The starting design was an antibody Fv directed at a Rhizobium/Agrobacterium response regulator with a CheY-like receiver domain.

Target: MVNILIVEDQWLLSSAVEEAVLSLGHEAIGTATTAKEAYELADKAQVAFVDVNLIDGATGPEIGRRLAADGVTVVFMTGNPEQLGSGVDGALGVISKPVMDLELVETIQFATDHHAGRDCIAPKRFIAFH

Starting design: VH: EVQLVQSGAEVKKPGESLKISCKGSGYTKYGDFIGWVRQMPGKGLEWMGIISLISLFTRYSPSFQGQVTISADKSISTAYLQWSSLKASDTAMYYCARFSVTEPDARFWGQGTLVTVSS VL: DIVMTQSPDSLAVSLGERATINCKSSQSLRDDMYGISALAWYQQKPGQPPKLLIYWADKRQSGVPDRFSGSGSGTDFTLTISSLQAEDVAVYYCQQFYNSSMTFGQGTKVEIK

Structure prediction before any mutation:
């Protein structure tokens, strides 16, 4: 069981991720729609799924960087992957939306396995940062 | 056929507690949600919040955060809207609506519950 | 929070004529994944719950007459009733379902002139 933070302002998308997290036996510790909300939950998080564009602007990349600096395993899930440029220091990478049910399960499993130090295979559409 | 049946009208005094219900019937599948909508007399529609029938997490509209409690008992497909201490300004019609991740617009509505709060 | 502003507040239209209702959001409603706008239109008659007419800005719900259509994207949206019928007298609301506040517009009352 892993504590997972969801950073996403679109409620349909955050709800789909939350449901997948719970169905896999993990804990969704909350859904954040702003940088402030994300940092309020950060000390409980082990893995985070982060969108680039949030209710307070394109704050996702900085949120991801700060979470990763604190030891959180960060994966970006966004419709705007180009806004991540060459990547975000410490984050694993990005998968572009939409993320289908099977692919969402694979993404959650990949991130949680990576966090635990287990070997894992990234989803086909996952783009690792260097 | 999806039906949403709400509990009956309520007449209450300020300071009293209240819990109203919205029971669904028919289907449903993964991704179902119940939302609550307030309509004050002669006024427009106000979305109060939503609850996932899978996770039971709620998401409140900012103006209703801390003002009401939304909950559900998924074993009987029932959502609840609850006040710990009613105010006269809570006098309104309250609707529930059901929707899903694949049908994210509110296409199934309850009949409404009229709540009257007066001395 | 996303503010939804309708215009006009009320509208009187002769039977068989076109009725046009505008809705403007304070920010884009375009979904990042699909590129379509998370905007719905509802009709409400006295003593009844709202009824869904249009979702995703321009998609007509099953059972809604062809005279109802939605258009627009991003921040500017329109509901059109191409030939107003007596049964179309109601209040019409736009609503964003982009984020969890799910804000309604203030409503537009449509009447027969």

Binder residues are marked heavy or light and numbered sequentially along each chain; the rest are the target's. The Fv sat against a target helix, surrounding its Trp11 with heavy Phe33, Ile50 and Phe99 and light Met102. Heavy CDR-H2 met target Glu18 and Glu19, while light CDR-L1 and CDR-L3 reached Leu13 and Gln10. Every structure and outcome here was computed, and none was measured in a laboratory. Each mutant was compared with the reference, the best design up to that point.

## Mutant 1

Heavy Arg59→Gln/light Asp31→Leu/light Tyr98→His was predicted to be a far weaker binder than the reference. Heavy Arg59 had formed a salt bridge with target Glu18, which neutral glutamine cannot do, and light Tyr98 had rested against Gln10. Light Asp31 had been marginal. No reliable pose emerged to apportion the loss.

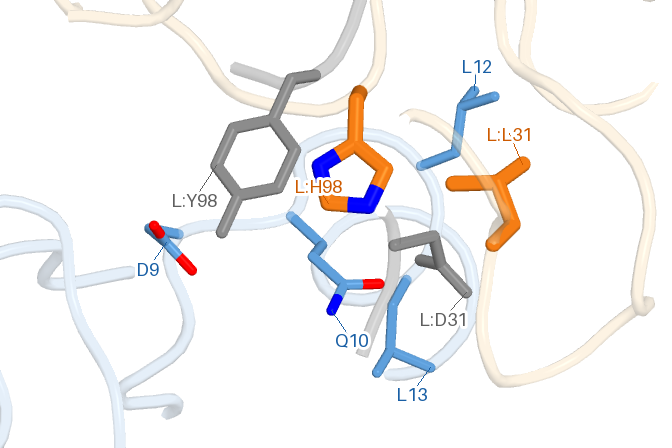
Light Tyr98→His and Asp31→Leu near target Gln10 and Leu13, with old side chains gray, new ones orange and target residues blue. The close-ups each come from a single predicted structure, whose polar contacts are dashed; the text follows the consensus of the predictions, so the two can differ.

## Mutant 2

With heavy Ile54→Val/heavy Arg59→Glu/light Asp32→Asn, the modelled hold on the target was much looser. Light Asn32 removed a like charge near target Asp51, but heavy Glu59 put an acid where arginine had paired with Glu18. Repulsion there was plausible, although the mutant's placement was uncertain.

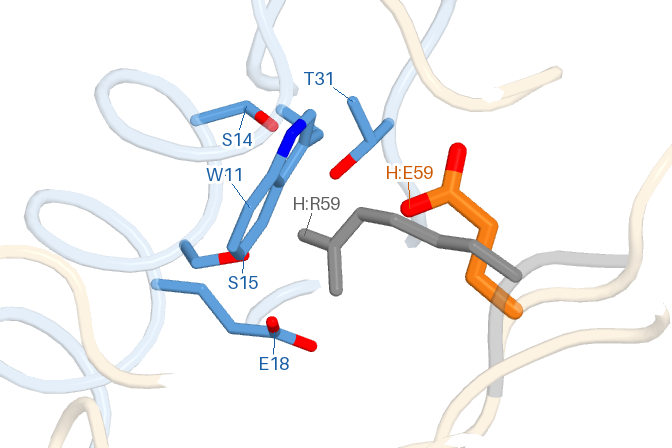
Heavy Arg59→Glu, laid onto the reference pose, near target Ser14, Ser15 and Glu18.

## Mutant 3

Heavy Phe33→Leu/light Asp31→Glu/light Asn99→Ser left the Fv a weaker predicted binder. The heavy Phe33 ring had lain against target Trp11 and Ser15, whereas both light residues had only grazed the surface. Leucine may have fitted that space less well, but no dependable pose confirmed it.

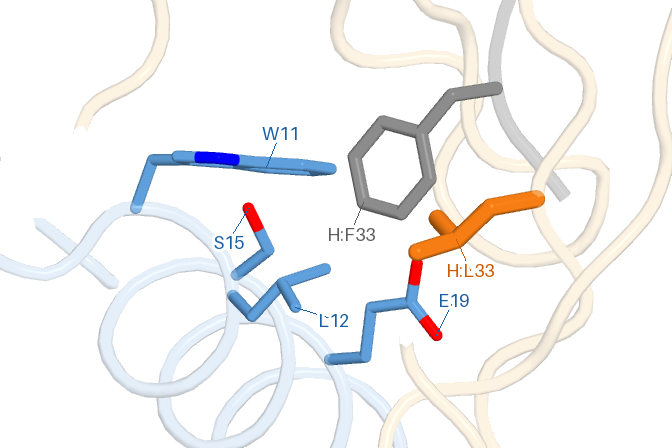
Heavy Phe33→Leu beside target Trp11 and Ser15.

## Mutant 4

Adding heavy Ser55→Arg/light Phe97→Trp/light Tyr98→Asn was expected to make binding far weaker. Larger side chains replaced heavy Ser55, at the fringe of target Glu18, and light Phe97, at the fringe of Trp11, while light position 98 lost the ring that met Gln10. Crowding or lost packing could have contributed; the pose was unresolved.

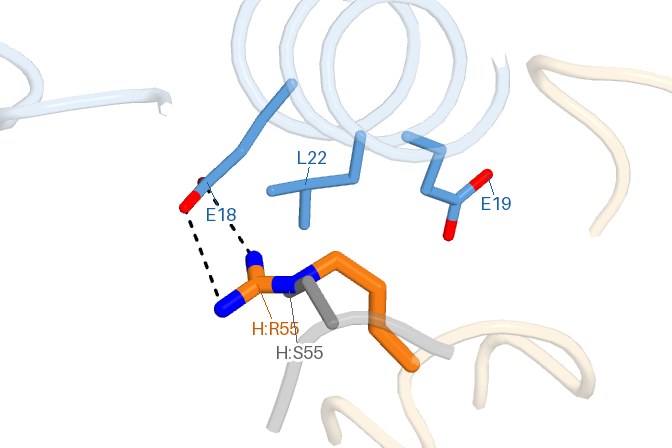
Heavy Ser55→Arg near target Glu18, Glu19 and Leu22.

## Mutant 5

Introducing heavy Ile54→His/light Phe97→Leu/light Met102→Ala left predicted binding about intact. Light Leu97 gained a backbone hydrogen bond to target Trp11, light Ala102 still packed on that ring, and heavy His54 stayed peripheral. Light Tyr98 traded target Gln10 for Ile55. The contacts seemed to rearrange without net benefit, and the edits were dropped.

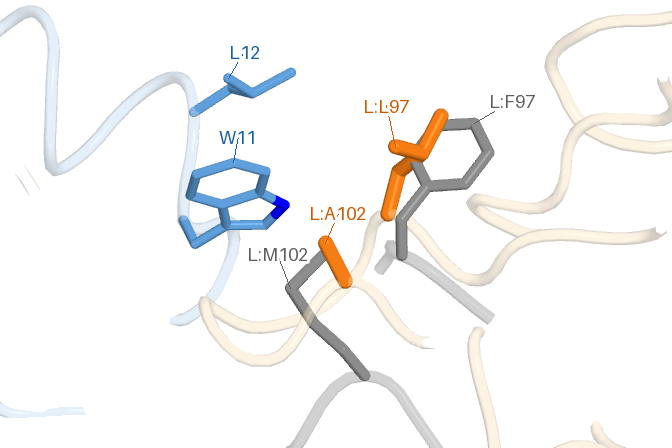
Light Phe97→Leu and Met102→Ala beside target Trp11 and Leu12.

## Mutant 6

Heavy Phe33→Leu/heavy Pro104→Leu/light Asp32→His was a regression in predicted binding. Heavy position 33 again lost its ring beside target Trp11, and removing light Asp32's charge near Asp51 brought no rescue. Heavy Pro104 had made no steady contact, though proline can restrain a loop. Without a trustworthy pose, the cause remained open.

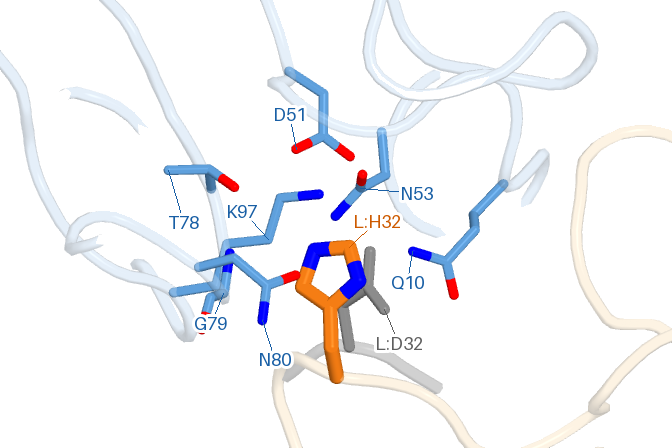
Light Asp32→His, laid onto the reference pose, near target Asp51, Asn53 and Lys97.

## Mutant 7

Heavy Ile54→Leu/light Asp32→Tyr/light Met33→Val was modelled as a weaker binder than the reference. Light Met33 had reached target Leu13, and short, branched valine next to a bulky tyrosine may have suited that surface poorly. Heavy Ile54 had scarcely met Glu19. The mutant could not be placed with confidence.

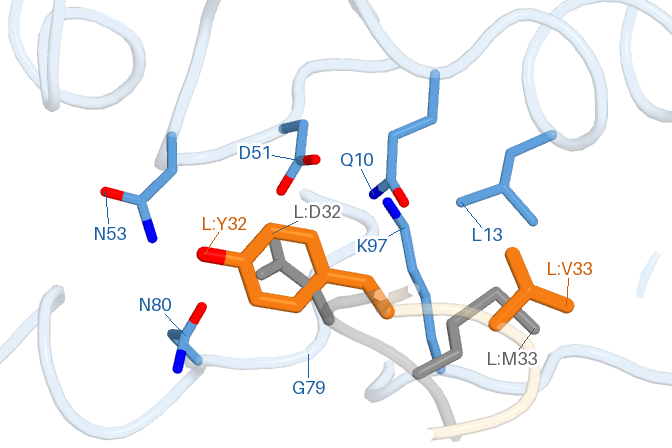
Light Met33→Val and Asp32→Tyr, laid onto the reference pose, near target Leu13, Asp51 and Lys97.

## Mutant 8

With heavy Val101→Ile/light Asp31→Ser/light Met33→Asn, the predicted hold was tighter. Light Asn33 kept the contact with target Leu13, added Lys97 and Pro98, and hydrogen-bonded to the Val99 backbone. Light Ser31 hydrogen-bonded to Gln10, and the longer heavy Ile101 packed on Ser15. Light Asp32 and Tyr34 also settled against target Lys97 and Leu13, respectively.

Small polar side chains apparently suited the exposed polar groups of these target loops, although no edit was tested alone. All three were carried forward in the new reference.

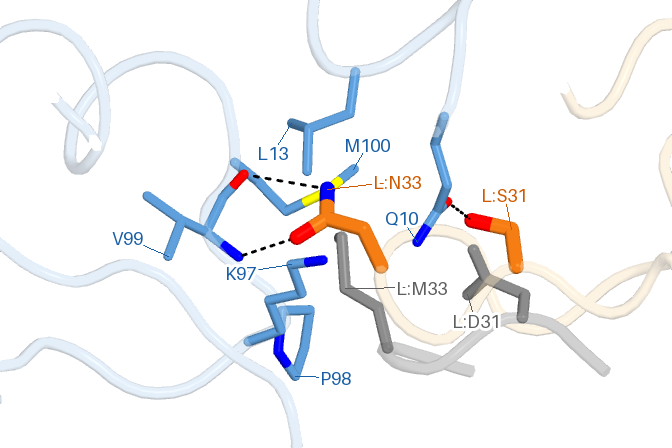
Light Met33→Asn and Asp31→Ser against target Gln10, Leu13, Lys97, Pro98 and Val99.

## Mutant 9

Heavy Phe57→His/light Tyr34→Arg/light Asn99→Asp left the Fv a much weaker predicted binder. In the new reference, heavy Phe57 lay on target Gly30 and Thr31, and light Tyr34 covered Leu12, Leu13 and Met100. Charge was probably unwelcome on that nonpolar patch, and light Asp99 added an acid near target Asp9. No convincing pose was found.

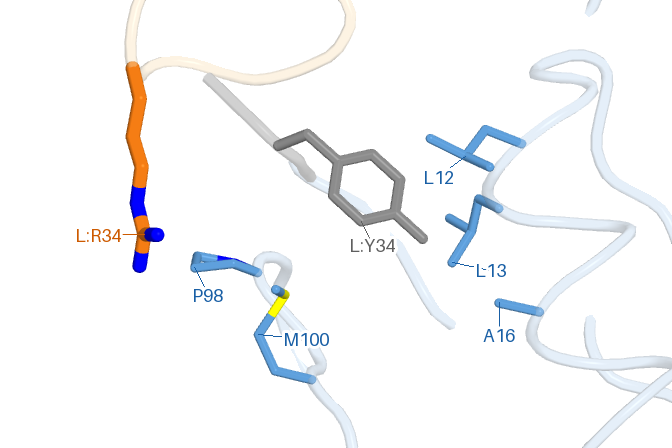
Light Tyr34→Arg, laid onto the reference pose, near target Leu12, Leu13 and Met100.

## Mutant 10

Adding heavy Phe57→Tyr/light Tyr34→Phe/light Tyr98→Phe was expected to weaken binding greatly. Yet all three rings kept their contacts, and heavy Tyr57 even gained a hydrogen bond to the target Thr31 backbone. Heavy Phe99 lost its packing on Trp11, but the contacts did not readily explain so large a decline.

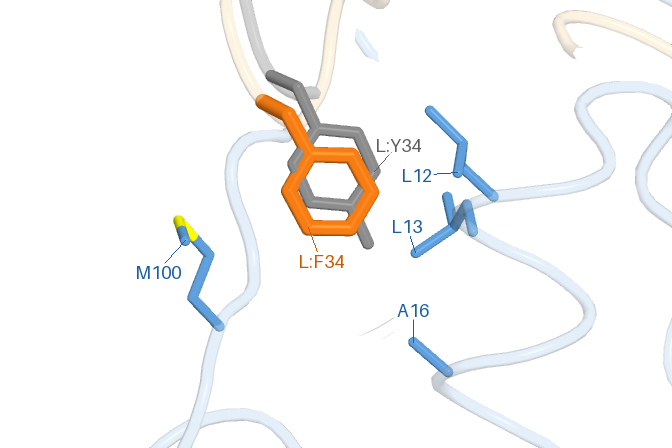
Light Tyr34→Phe against target Leu12, Leu13 and Met100.

## Mutant 11

Introducing heavy Ile50→Val/heavy Phe57→Gly/light Tyr98→His lowered predicted binding sharply. These positions had packed on target Trp11, the Gly30–Thr31 loop and Gln10, respectively. Each side chain shrank or vanished, so lost packing was a reasonable inference, though the pose was uncertain.

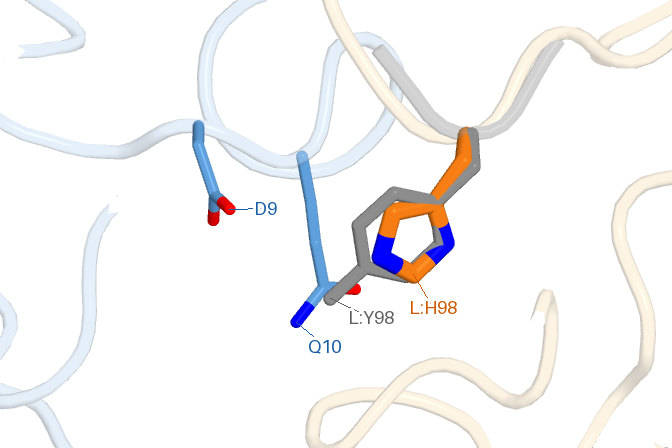
Light Tyr98→His, laid onto the reference pose, near target Asp9 and Gln10.

## Mutant 12

Heavy Ser55→Tyr/heavy Arg59→Gln/light Asn99→Thr was a large regression in modelled binding. In this reference, heavy Ser55 hydrogen-bonded to target Glu18 and heavy Arg59 formed a salt bridge with Glu37, while light Asn99 was peripheral. A bulky ring and a neutral amide probably served those acids poorly, but no reliable pose was obtained.

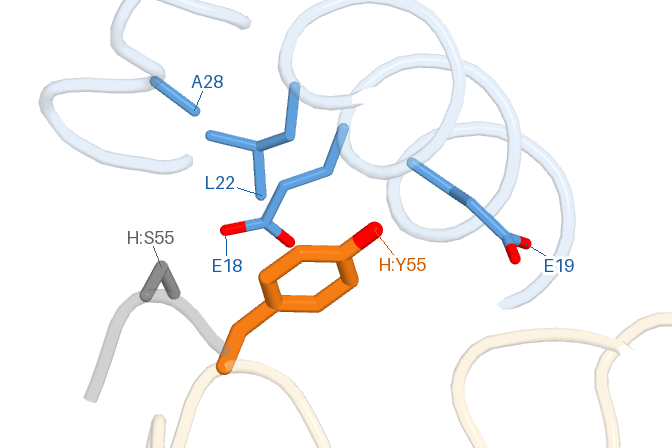
Heavy Ser55→Tyr near target Glu18, Glu19 and Leu22.

## Mutant 13

Light Tyr34→Leu/light Phe97→Leu/light Asn99→Val was predicted to be a far weaker binder than the reference. Leucine may have covered target Leu12, Leu13 and Met100 less fully than the light Tyr34 ring. The other positions had only brushed Trp11, and light Leu97 had been tolerated in mutant 5. An unresolved pose left this reading tentative.

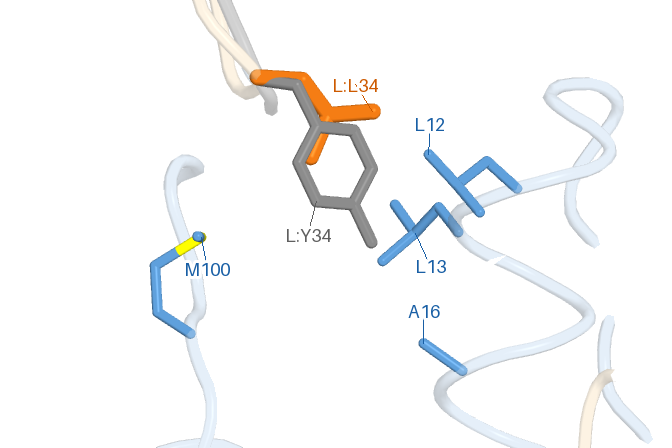
Light Tyr34→Leu, laid onto the reference pose, near target Leu12, Leu13 and Met100.

## Mutant 14

With heavy Thr102→Leu/light Phe97→Ile/light Asn99→Thr, the predicted hold was much tighter. Light Ile97 packed on target Trp11, which phenylalanine had only skimmed, perhaps because branching near the backbone put its bulk closer to the indole. Light Thr99 remained marginal and heavy Leu102 made no steady contact, so any contribution from them was probably indirect. Credit could not be divided, and all three edits entered the new reference.

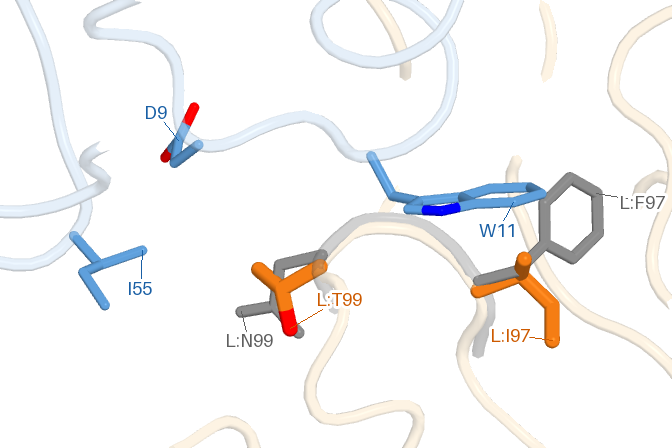
Light Asn99→Thr and Phe97→Ile near target Asp9, Trp11 and Ile55.

## Mutant 15

Heavy Ile54→His/light Tyr34→Phe/light Ile97→Leu left the Fv a weaker predicted binder. Heavy His54 still met target Leu22, and light Phe34 still covered Leu12 and Leu13. Light Leu97, however, largely withdrew from Trp11, suggesting that shape mattered even between isomers. Light Asp32 also moved away from both target Lys97 and Asp51.

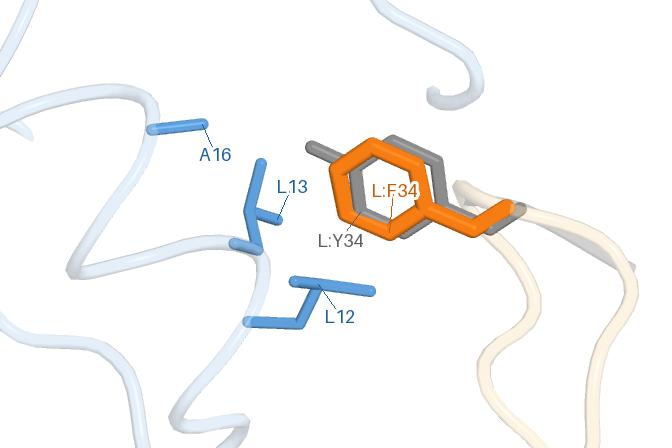
Light Tyr34→Phe beside target Leu12, Leu13 and Ala16.

## Mutant 16

Adding heavy Phe33→Asp/heavy Ile54→His/light Tyr34→Phe was expected to make little difference to binding. Heavy Asp33 hydrogen-bonded to target Trp11 while still packing on it, showing that a ring was not essential there. Heavy His54 gained a hydrogen bond to Glu19, and light Phe34 reached Met100. These gains may have been offset as heavy Ile50 left Trp11 and heavy Arg59 lost its bond to Thr33. The reference was kept.

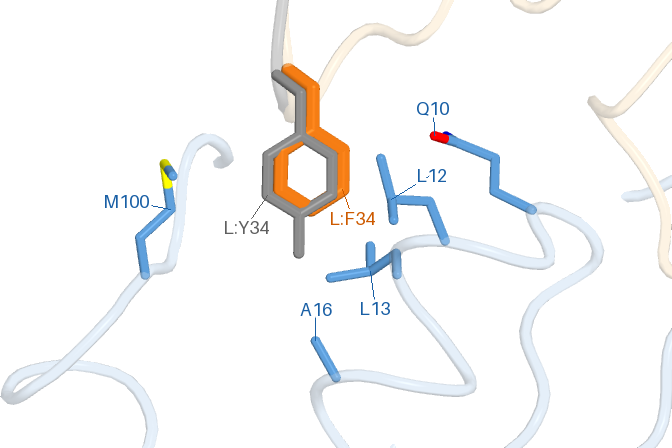
Light Tyr34→Phe against target Leu12, Leu13 and Met100.

## Mutant 17

Introducing heavy Phe57→Tyr/light Asn33→Asp/light Tyr98→Asn lowered predicted binding greatly, and the pose changed. Light Asp33 formed a salt bridge with target Lys97, but lost asparagine's bond to the Val99 backbone and lay near the like charges of Glu8 and Asp51. Heavy Tyr57 moved from target Gly30 onto the helix around Glu18. Light Asn98 kept the backbone bond to Trp11 but left Gln10. The new salt bridge apparently did not repay these disruptions.

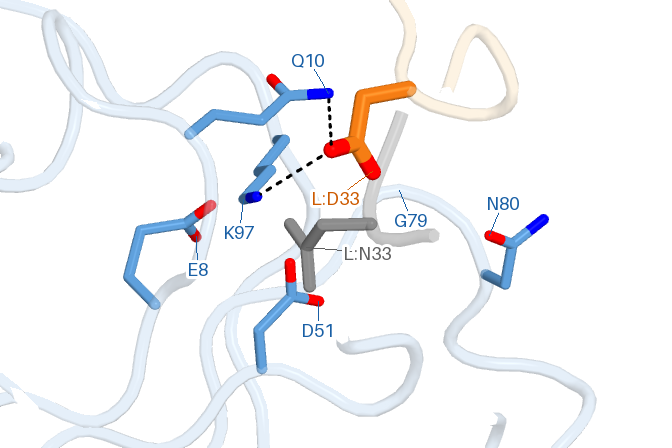
Light Asn33→Asp, with the old binder laid onto the new pose, near target Glu8, Asp51 and Lys97.

## The final design and the target's preferences

Mutant 14 was the best overall, with a confidently modelled interface and far better predicted binding than the start. It carried heavy Val101→Ile/Thr102→Leu and light Asp31→Ser/Met33→Asn/Phe97→Ile/Asn99→Thr.

Final design: VH: EVQLVQSGAEVKKPGESLKISCKGSGYTKYGDFIGWVRQMPGKGLEWMGIISLISLFTRYSPSFQGQVTISADKSISTAYLQWSSLKASDTAMYYCARFSILEPDARFWGQGTLVTVSS VL: DIVMTQSPDSLAVSLGERATINCKSSQSLRSDNYGISALAWYQQKPGQPPKLLIYWADKRQSGVPDRFSGSGSGTDFTLTISSLQAEDVAVYYCQQIYTSSMTFGQGTKVEIK

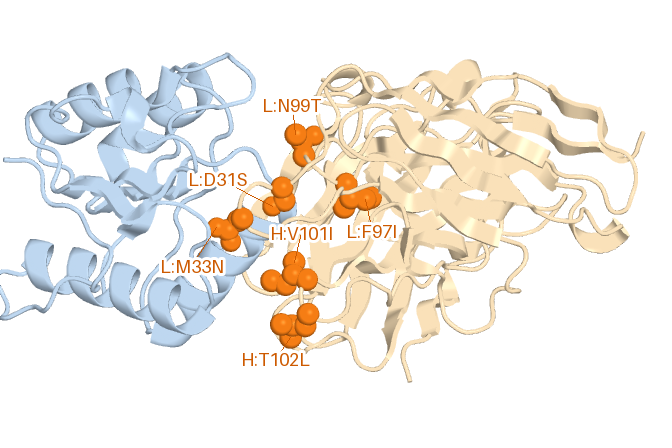
The final complex, with the target pale blue, the binder pale orange and side chains that differ from the start as orange spheres.

The predictions favored close, largely nonpolar packing around target Trp11, supplied by heavy Phe33, Ile50, Phe99 and Ile101 and light Ile97 and Met102. Beside it, they favored an aromatic ring at light 34 over target Leu12 and Leu13, and small neutral hydrogen-bonding residues at light 31 and 33 for Gln10 and the Val99 backbone. Light Asp32 paired with target Lys97 despite the nearby Asp51. On the other flank, heavy Ser55 served target Glu18, and heavy Arg59 reached Thr31, Thr33 and Glu37.

Every mutant that replaced heavy Ser55, Phe57 or Arg59, or light Tyr98, fared far worse, although always in company with other edits. With that caveat, the predictions favored keeping those residues and avoiding leucine at heavy 33, bulk at heavy 55, positive charge over the target's leucines, and further acids near its Asp51 and Glu18.